Student: What surface does this antibody Fv cover?

Tutor: A patch of helices, loops and a little strand on a PadR family transcriptional regulator from Halonotius. Every structure and binding outcome here is computed rather than measured.

Student: The target sequence, possibly a single domain, is: MNDLSAFQRDLLFVVVSLDDPYGLGIKSELEAYQDREINPGQLYPNLNELAERGYLDKQQQDKRTNRYVPTEKTRRELATRRQWEAERLDEQTPEAIAQ

The starting design is: VH: QVQLVQSGAEVKKPGASVKVSCKASGYSIVAYKTNWMRQAPGQGLEWMGWINKAEGATTYADKFQGRVTFTLDTSISTAYMELSRLRSDDTAVYYCARLSKKHPEQDYWGQGTLVTVSS VL: DVVMTQSPLSLPVTLGQPASISCRSSQSVLDDDGNTRLHWYLQKPGQSPQLLIYLVSNRFSGVPDRFSGSGSGTDFTLKISRVEAEDVGVYYCMQNLQEPYTFGQGTKLEIK

The two are predicted to dock like this:
């Protein structure tokens, strides 16, 4: 996932957290996290690019509704990134900083 | 942080309707199913169905089909359950809940709304 | 519909003694990902239900380790190693694999 923008990385975390990863729900959750409106013109091209790169499986539910199901690649790469982040945070304690 | 706050107790006559509200905070009601349950006095829990805006879908348990309607007002983060043609055996505490299959450890219930139906 | 059957329905227990509640589902509640969609709730007097155990055996956050869940197939058990006064209430097993989601009849735990 080092080939992804910060926006695309946030998108993947939102998608894996949802029971029902439809575009409207993904948009709403990402807007809550980033505390801003998300333009559909930014959202959907990025979801489609993630699908083309093998991070998401885009499934048509009906003529106007698509599901963006995370692939095994996404689950594995997000888990690796989460571990990397945890290690960086755990190396800095408040007591060490204060001294 | 996630909180579901329901409207107050209601007393209704048979044949009337009731509309119970469930205000969500700390998450997007667009992204998650809102489930509804009820519990008659001294009895067990009964699932009534759910609504999900993102999926554009609503499911009602067969027992309530044709009498219950779930709606959302996303502008005020509020789900509604309306039950029509009330009978005395509709007397119960009604609950809204966020029940995730993917993350079952993220389980949140409203405080309940007592609806009393008496003639 | 998946029928959830609890036993016993009434459970008077002496403080400090163990308690055990059985739940049987009328069919498997195992999903395609290998998760058994069986959960336990406690409803204390005057409160809404609160999650105790999810996916058979995982304690919800803040639930004491005297509570444990086990089981497989269609037979499940909730155990309390030493009952405390705060454990009084009605215990429900619940499945959410298939709609309608269904609850057991409830087991009322009382201190005798």
């Amino acid at each position: 996932m080092n080939d992804l923008s910060a926006f695309q990385r946030d998108l993947l975390f939102v998608v894996v957290s949802l029971d029902d990863p439809y575009g409207l729900g993904i948009k709403s959750e990402l807007e809550a996290y980033q505390d801003r409106e998300i333009n559909p013109g930014q959202l959907y091209p990025n979801l489609n690019e993630l699908a083309e790169r093998g991070y998401l499986d885009k499934q048509q539910q009906d003529k106007r509704t698509n599901r963006y199901v995370p692939t095994e690649k996404t689950r594995r790469e997000l888990a690796t990134r989460r571990q990397w982040e945890a290690e960086r945070l755990d190396e800095q304690t408040p007591e060490a900083i204060a001294q | 942080q996630v909180q579901l706050v329901q409207s107050g107790a209601e007393v209704k006559k048979p044949g009337a309707s009731v509309k119970v509200s469930c205000k969500a905070s700390g998450y997007s009601i667009v992204a998650y199913k809102t489930n509804w349950m009820r519990q008659a006095p001294g009895q067990g829990l009964e699932w009534m169905g759910w609504i999900n805006k993102a999926e554009g879908a609503t499911t009602y348990a067969d027992k309530f089909q044709g009498r219950v309607t779930f709606t959302l007002d996303t502008s005020i983060s509020t789900a509604y359950m309306e039950l029509s043609r009330l009978r005395s055996d509709d007397t119960a505490v009604y609950y809204c809940a966020r029940l995730s299959k993917k993350h079952p450890e993220q389980d949140y219930w409203g405080q309940g709304t007592l609806v009393t139906v008496s003639s | 519909d998946v029928v959830m059957t609890q036993s016993p329905l009434s459970l008077p227990v002496t403080l400090g003694q163990p308690a055990s509640i059985s739940c049987r589902s009328s069919q498997s509640v195992l999903d395609d990902d290998g998760n058994t969609r069986l959960h336990w709730y406690l409803q204390k007097p005057g409160q809404s239900p609160q999650l105790l155990i999810y996916l058979v055996s995982n304690r919800f956050s803040g639930v004491p380790d005297r509570f444990s869940g086990s089981g497989s197939g269609t037979d499940f058990t909730l155990k309390i190693s030493r009952v405390e006064a705060e454990d009084v209430g009605v215990y429900y097993c619940m499945q959410n694999l298939q709609e309608p989601y269904t609850f057991g009849q409830g087991t009322k735990l009382e201190i005798k």

Tutor: HC and LC denote the binder's heavy and light chains, each numbered sequentially. The starting design has no reliable predicted pose.

Student: Then HC Ser28 has no known partner. Would HC Ser28Thr tighten or loosen the grip on the target?

Tutor: Loosen it, the prediction says. The pose stays uncertain, so contacts can't explain why. The starting design remains the parent, our best design so far.

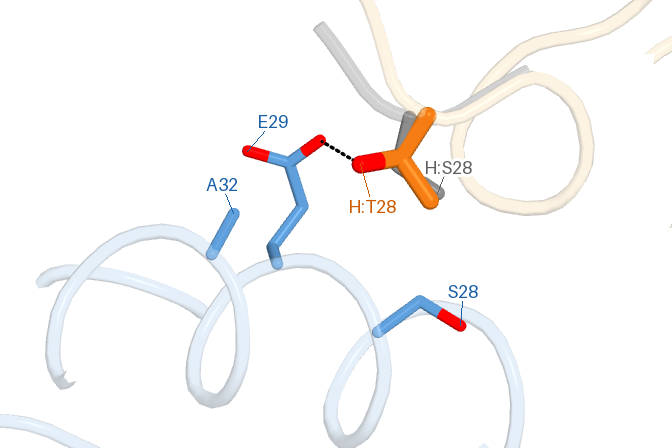
HC Ser28Thr with target Ser28, Glu29 and Ala32, the old side chain gray, the new one orange and the target residues blue. These views use one predicted model apiece and draw its polar contacts as dashes; the text counts only contacts that most of the models share.

Student: HC Lys102, in CDR-H3, also has no assignable contacts. Does HC Lys102Leu improve binding, or is it a liability?

Tutor: It's a predicted liability. Losing the charge may matter, but without a settled pose that is a guess.

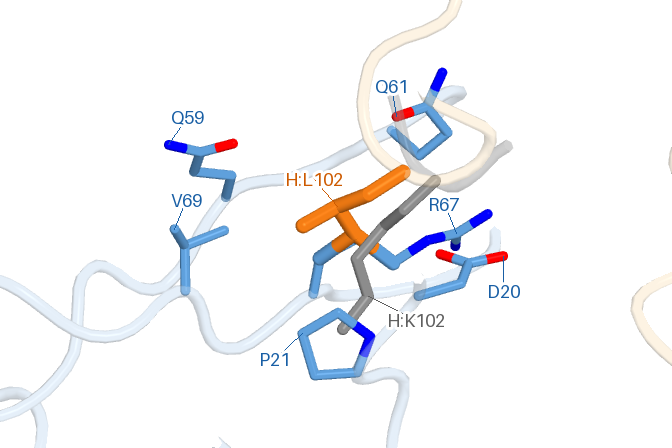
HC Lys102Leu, with the old binder laid onto the new pose, and target Asp20, Pro21, Gln59, Gln61, Arg67 and Val69.

Student: Its neighbor HC His103 is equally unplaced. Is the HC His103Phe variant worse at binding than the parent?

Tutor: No, it's predicted to be better, and it becomes the parent. A pose emerges with HC Phe103 against target Ser17. The less polar ring may help seat the loop in this background.

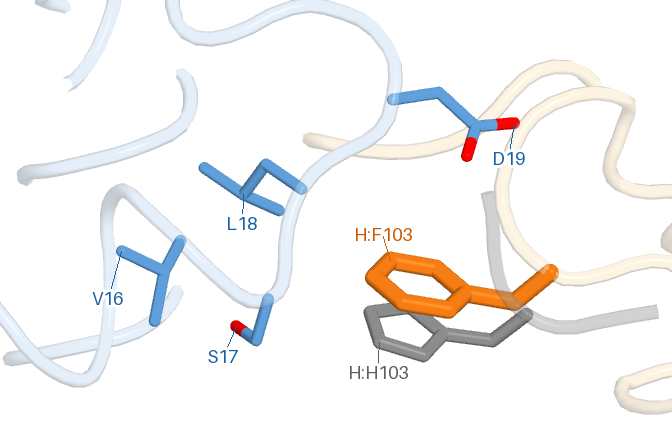
HC His103Phe with target Val16, Ser17, Leu18 and Asp19.

Student: HC Glu55, in CDR-H2, rests on target Tyr22, near the like charge of target Asp20. How would you tag HC Glu55Leu: better, worse or tie?

Tutor: Far worse in the model, with no dependable pose. Removing a repulsion sounds helpful, so the contacts don't readily explain this. Perhaps the position needs a polar side chain.

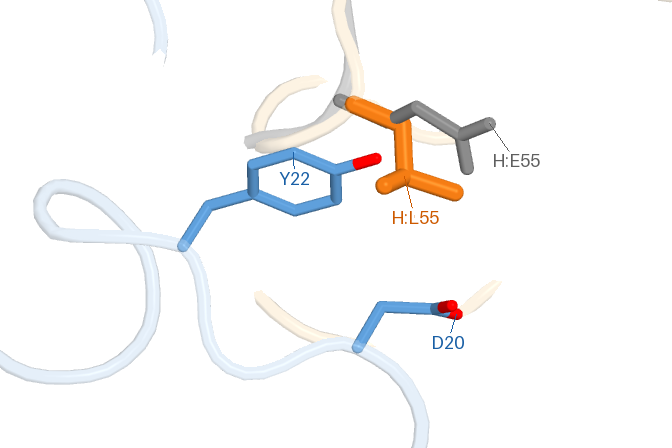
HC Glu55Leu laid onto the parent's pose, with target Asp20 and Tyr22.

Student: In the same loop, HC Lys53 lies against target Leu24. Would HC Lys53Leu tighten or loosen the grip?

Tutor: Neither, by the prediction, so the parent stays. Leucine only grazes target Leu24, while HC Asn52 gains a hydrogen bond to target Asp20. The lysine's charge seems dispensable.

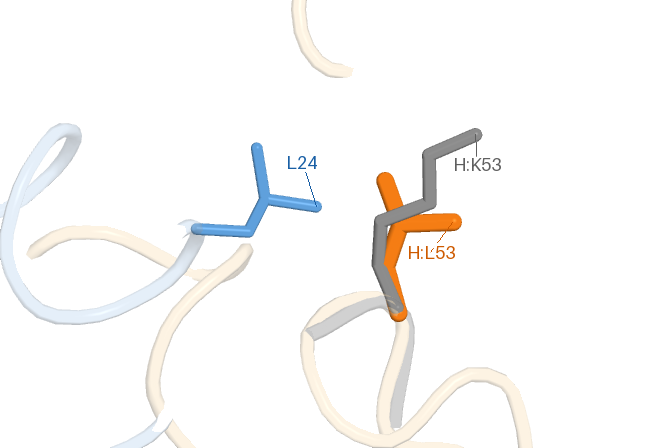
HC Lys53Leu with target Leu24.

Student: HC Tyr32, in CDR-H1, touches target Leu18 and Glu29, and HC Lys53 still meets target Leu24. Does HC Tyr32Lys + Lys53Ile improve binding, or is it a liability?

Tutor: It's a large predicted liability, and the pose becomes uncertain. Lost aromatic packing is plausible, but this round alone can't separate the substitutions.

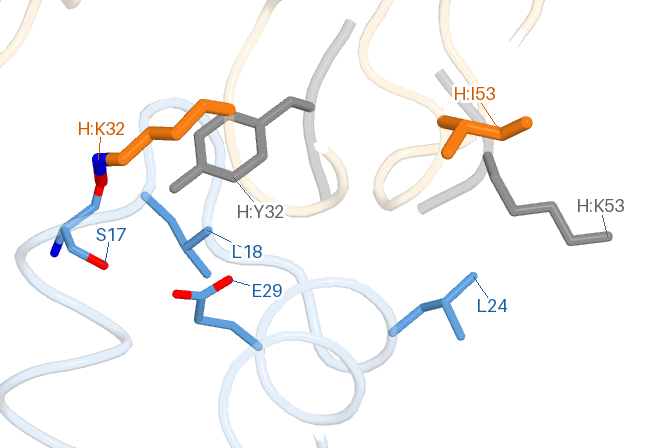
HC Tyr32Lys + Lys53Ile with target Ser17, Leu18, Leu24 and Glu29.

Student: Is HC Lys53Ile alone, changing just that contact with target Leu24, worse than the parent?

Tutor: No, their modelled binding is comparable, and the parent is kept. Isoleucine finds no steady partner. HC Asn52 gains a hydrogen bond to target Asp20, while HC Lys102 loses one to the backbone of target Leu18. This points to HC Tyr32Lys as the previous round's problem, at least alongside isoleucine.

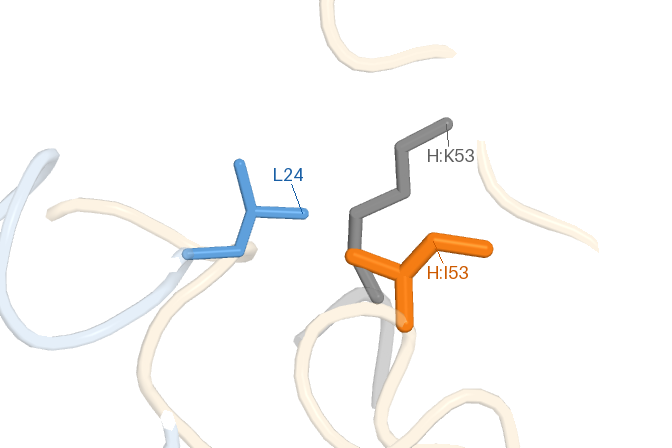
HC Lys53Ile with target Leu24.

Student: HC Ala31 sits against target Gly25 and Glu29, and HC Lys101 brushes target Asp19. Better, worse or tie for HC Ala31Asn + Lys101Asn?

Tutor: Much worse, as computed, with no trustworthy placement. Asparagine may crowd the helix where alanine fits, or removing lysine may weaken attraction to the acidic loop. Either could be responsible.

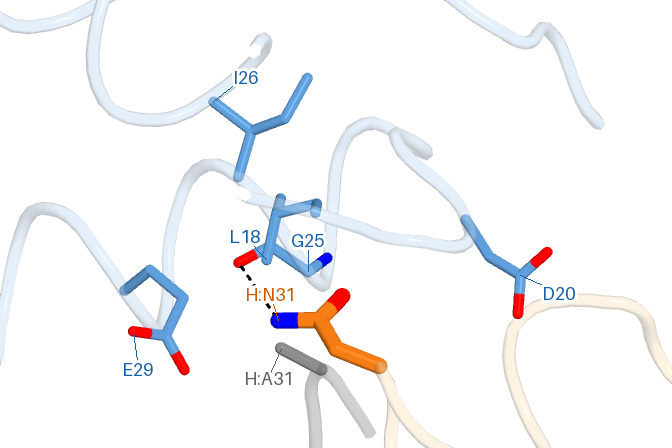
HC Ala31Asn with target Leu18, Asp20, Gly25, Ile26 and Glu29.

Student: HC Ser28 hydrogen-bonds to target Ser28 and, through its backbone, to target Glu29. HC Lys102 bonds to the backbone of target Val16 and Leu18 and leans on target Asp19. Would HC Ser28Tyr + Lys102Tyr tighten or loosen the grip?

Tutor: Loosen it greatly, the model suggests, leaving no clear pose. Bulky rings probably can't reproduce the hydrogen bonds of a small hydroxyl and a flexible amine, though neither substitution is isolated.

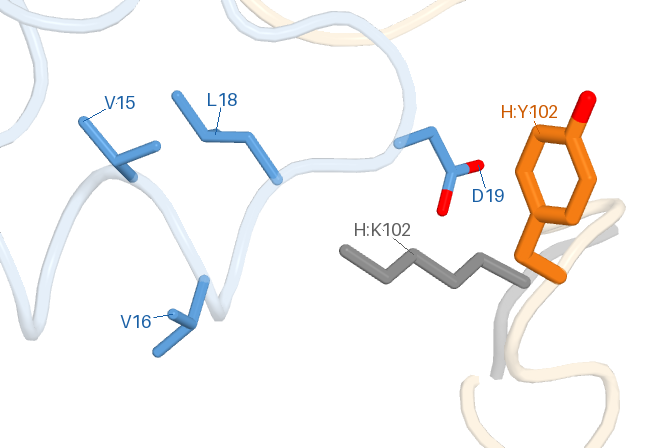
HC Lys102Tyr laid onto the parent's pose, with target Val15, Val16, Leu18 and Asp19.

Student: HC Tyr27 just reaches target Glu29, and HC Phe103 rests on target Ser17. Does HC Tyr27Ser + Phe103Pro improve binding, or is it a liability?

Tutor: A severe liability in the prediction, and the binder loses its defined position. Proline could distort CDR-H3, or the tyrosine could be supporting CDR-H1. We can't tell which matters.

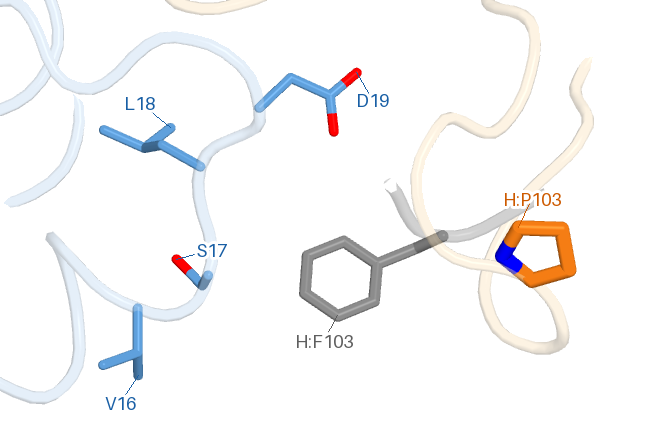
HC Phe103Pro laid onto the parent's pose, with target Val16, Ser17, Leu18 and Asp19.

Student: HC Val30 nestles against target Leu24 and Ser28. Is the HC Val30Gly variant worse at binding than the parent?

Tutor: Yes, it's predicted to be far worse, with no reliable pose. Glycine removes the branched hydrophobic side chain and frees the backbone, which probably unseats CDR-H1 from the helix.

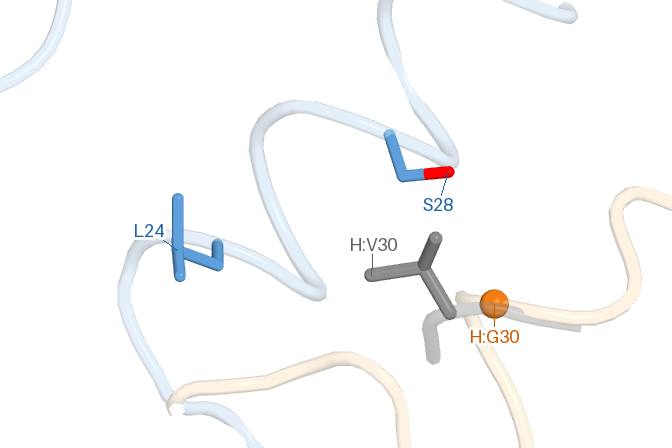
HC Val30Gly with target Leu24 and Ser28.

Student: HC Ser28His + Val30Ser changes that same valine and the serine bonded to target Ser28 and Glu29. Better, worse or tie?

Tutor: Worse by a wide computed margin, and the placement is unresolved. That fits a need for nonpolar packing at HC position 30, although histidine may also disrupt the serine's hydrogen bonding.

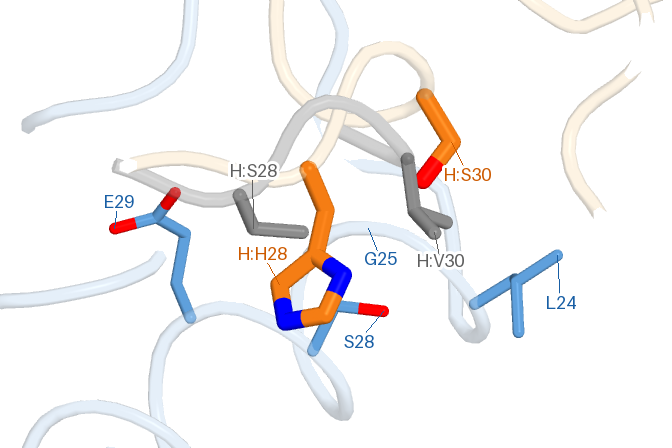
HC Ser28His + Val30Ser with target Leu24, Gly25, Ser28 and Glu29.

Student: HC Asn52, in CDR-H2, has no consistent target contact in the parent. Would HC Asn52Ile tighten or loosen the grip?

Tutor: Tighten it, in the prediction, making this the new parent. Isoleucine packs against target Asp20 and Tyr22. HC Lys53 now touches target Tyr22 and hydrogen-bonds to target Thr65. HC Val30 gains a backbone hydrogen bond to target Tyr22 but loses contact with target Ser28, and HC Glu55 leaves target Tyr22 and Asp20. Added packing and less charge repulsion probably both help.

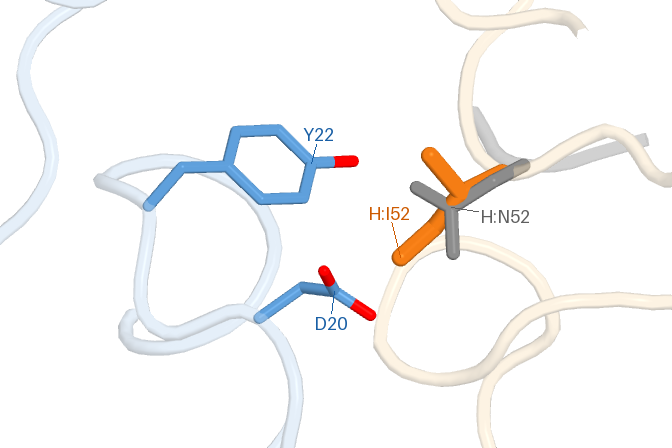
HC Asn52Ile with target Asp20 and Tyr22.

Student: So HC Lys53 meets target Tyr22 and Thr65, while HC Phe103 lies on target Ser17. Does HC Lys53Leu + Phe103His improve binding, or is it a liability?

Tutor: It improves predicted binding, and both substitutions carry forward. HC Leu53 packs against target Tyr22 and Leu24, and the restored HC His103 hydrogen-bonds to the backbone of target Ser17. HC Val30 loses its bond to target Tyr22. Earlier, leucine was neutral and phenylalanine beat histidine, so HC Ile52 may have changed what suits these positions. Neither substitution earns the credit alone.

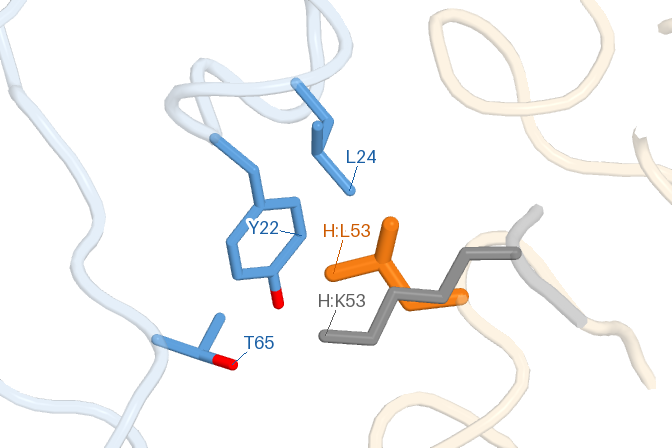
HC Lys53Leu with target Tyr22, Leu24 and Thr65.

Student: HC Ile52 still presses on target Asp20 and Tyr22. Is the HC Ile52Asn variant worse at binding than this parent?

Tutor: Yes, far worse as modelled. Asparagine hydrogen-bonds to target Asp20, and HC Val30 regains target Ser28. However, HC Glu55 returns to target Tyr22, close to the negative target Asp20. HC Lys33 stops packing against that aspartate, HC Leu53 loses target Tyr22, and HC Lys102 loses its bond to target Leu18. One hydrogen bond apparently can't replace packing that organizes the surrounding contacts.

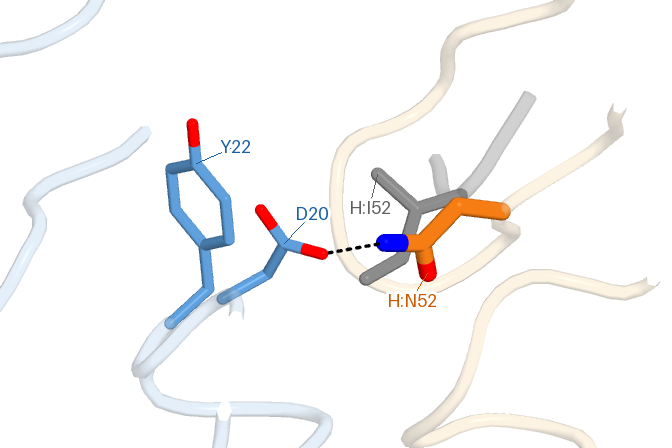
HC Ile52Asn with target Asp20 and Tyr22.

Student: Which design comes out best overall?

Tutor: The one carrying HC Asn52Ile + Lys53Leu, with HC His103 back as it began and the LC unchanged. Its predicted binding is far better than the start's, with moderate confidence in the interface. Its sequence is: VH: QVQLVQSGAEVKKPGASVKVSCKASGYSIVAYKTNWMRQAPGQGLEWMGWIILAEGATTYADKFQGRVTFTLDTSISTAYMELSRLRSDDTAVYYCARLSKKHPEQDYWGQGTLVTVSS VL: DVVMTQSPLSLPVTLGQPASISCRSSQSVLDDDGNTRLHWYLQKPGQSPQLLIYLVSNRFSGVPDRFSGSGSGTDFTLKISRVEAEDVGVYYCMQNLQEPYTFGQGTKLEIK

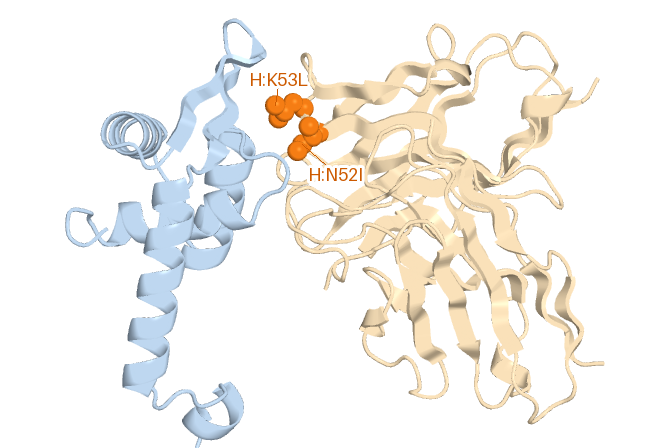
The whole final complex, with the target pale blue, the binder pale orange and the side chains that differ from the start as orange spheres.

Student: What does this target want from a binder?

Tutor: The predictions favor an interface carried by all three HC loops. In CDR-H2, they favor aliphatic side chains around target Tyr22: HC Ile52, which also covers target Asp20, and beside it HC Leu53, which reaches target Leu24.

In CDR-H1, they favor a close fit along the helix. HC Ser28 offers a small hydroxyl to target Ser28, HC Val30 a nonpolar surface to target Leu24, and HC Ala31 a compact methyl to target Gly25 and Glu29. The aromatic HC Tyr32 covers target Leu18 and hydrogen-bonds to target Glu29, while the positive HC Lys33 forms a salt bridge with target Asp20.

In CDR-H3, they favor hydrogen bonding. HC Ser100 and the backbones of HC Lys101 and Lys102 engage target Asp19, while the side chains of HC Lys102 and His103 reach the target backbone from Val16 to Leu18.

They disfavor stripping the side chain from HC Val30, replacing HC Tyr32 with lysine, enlarging HC Ser28, putting leucine at HC position 55 or 102, and trading the packing of HC Ile52 for asparagine's hydrogen bond.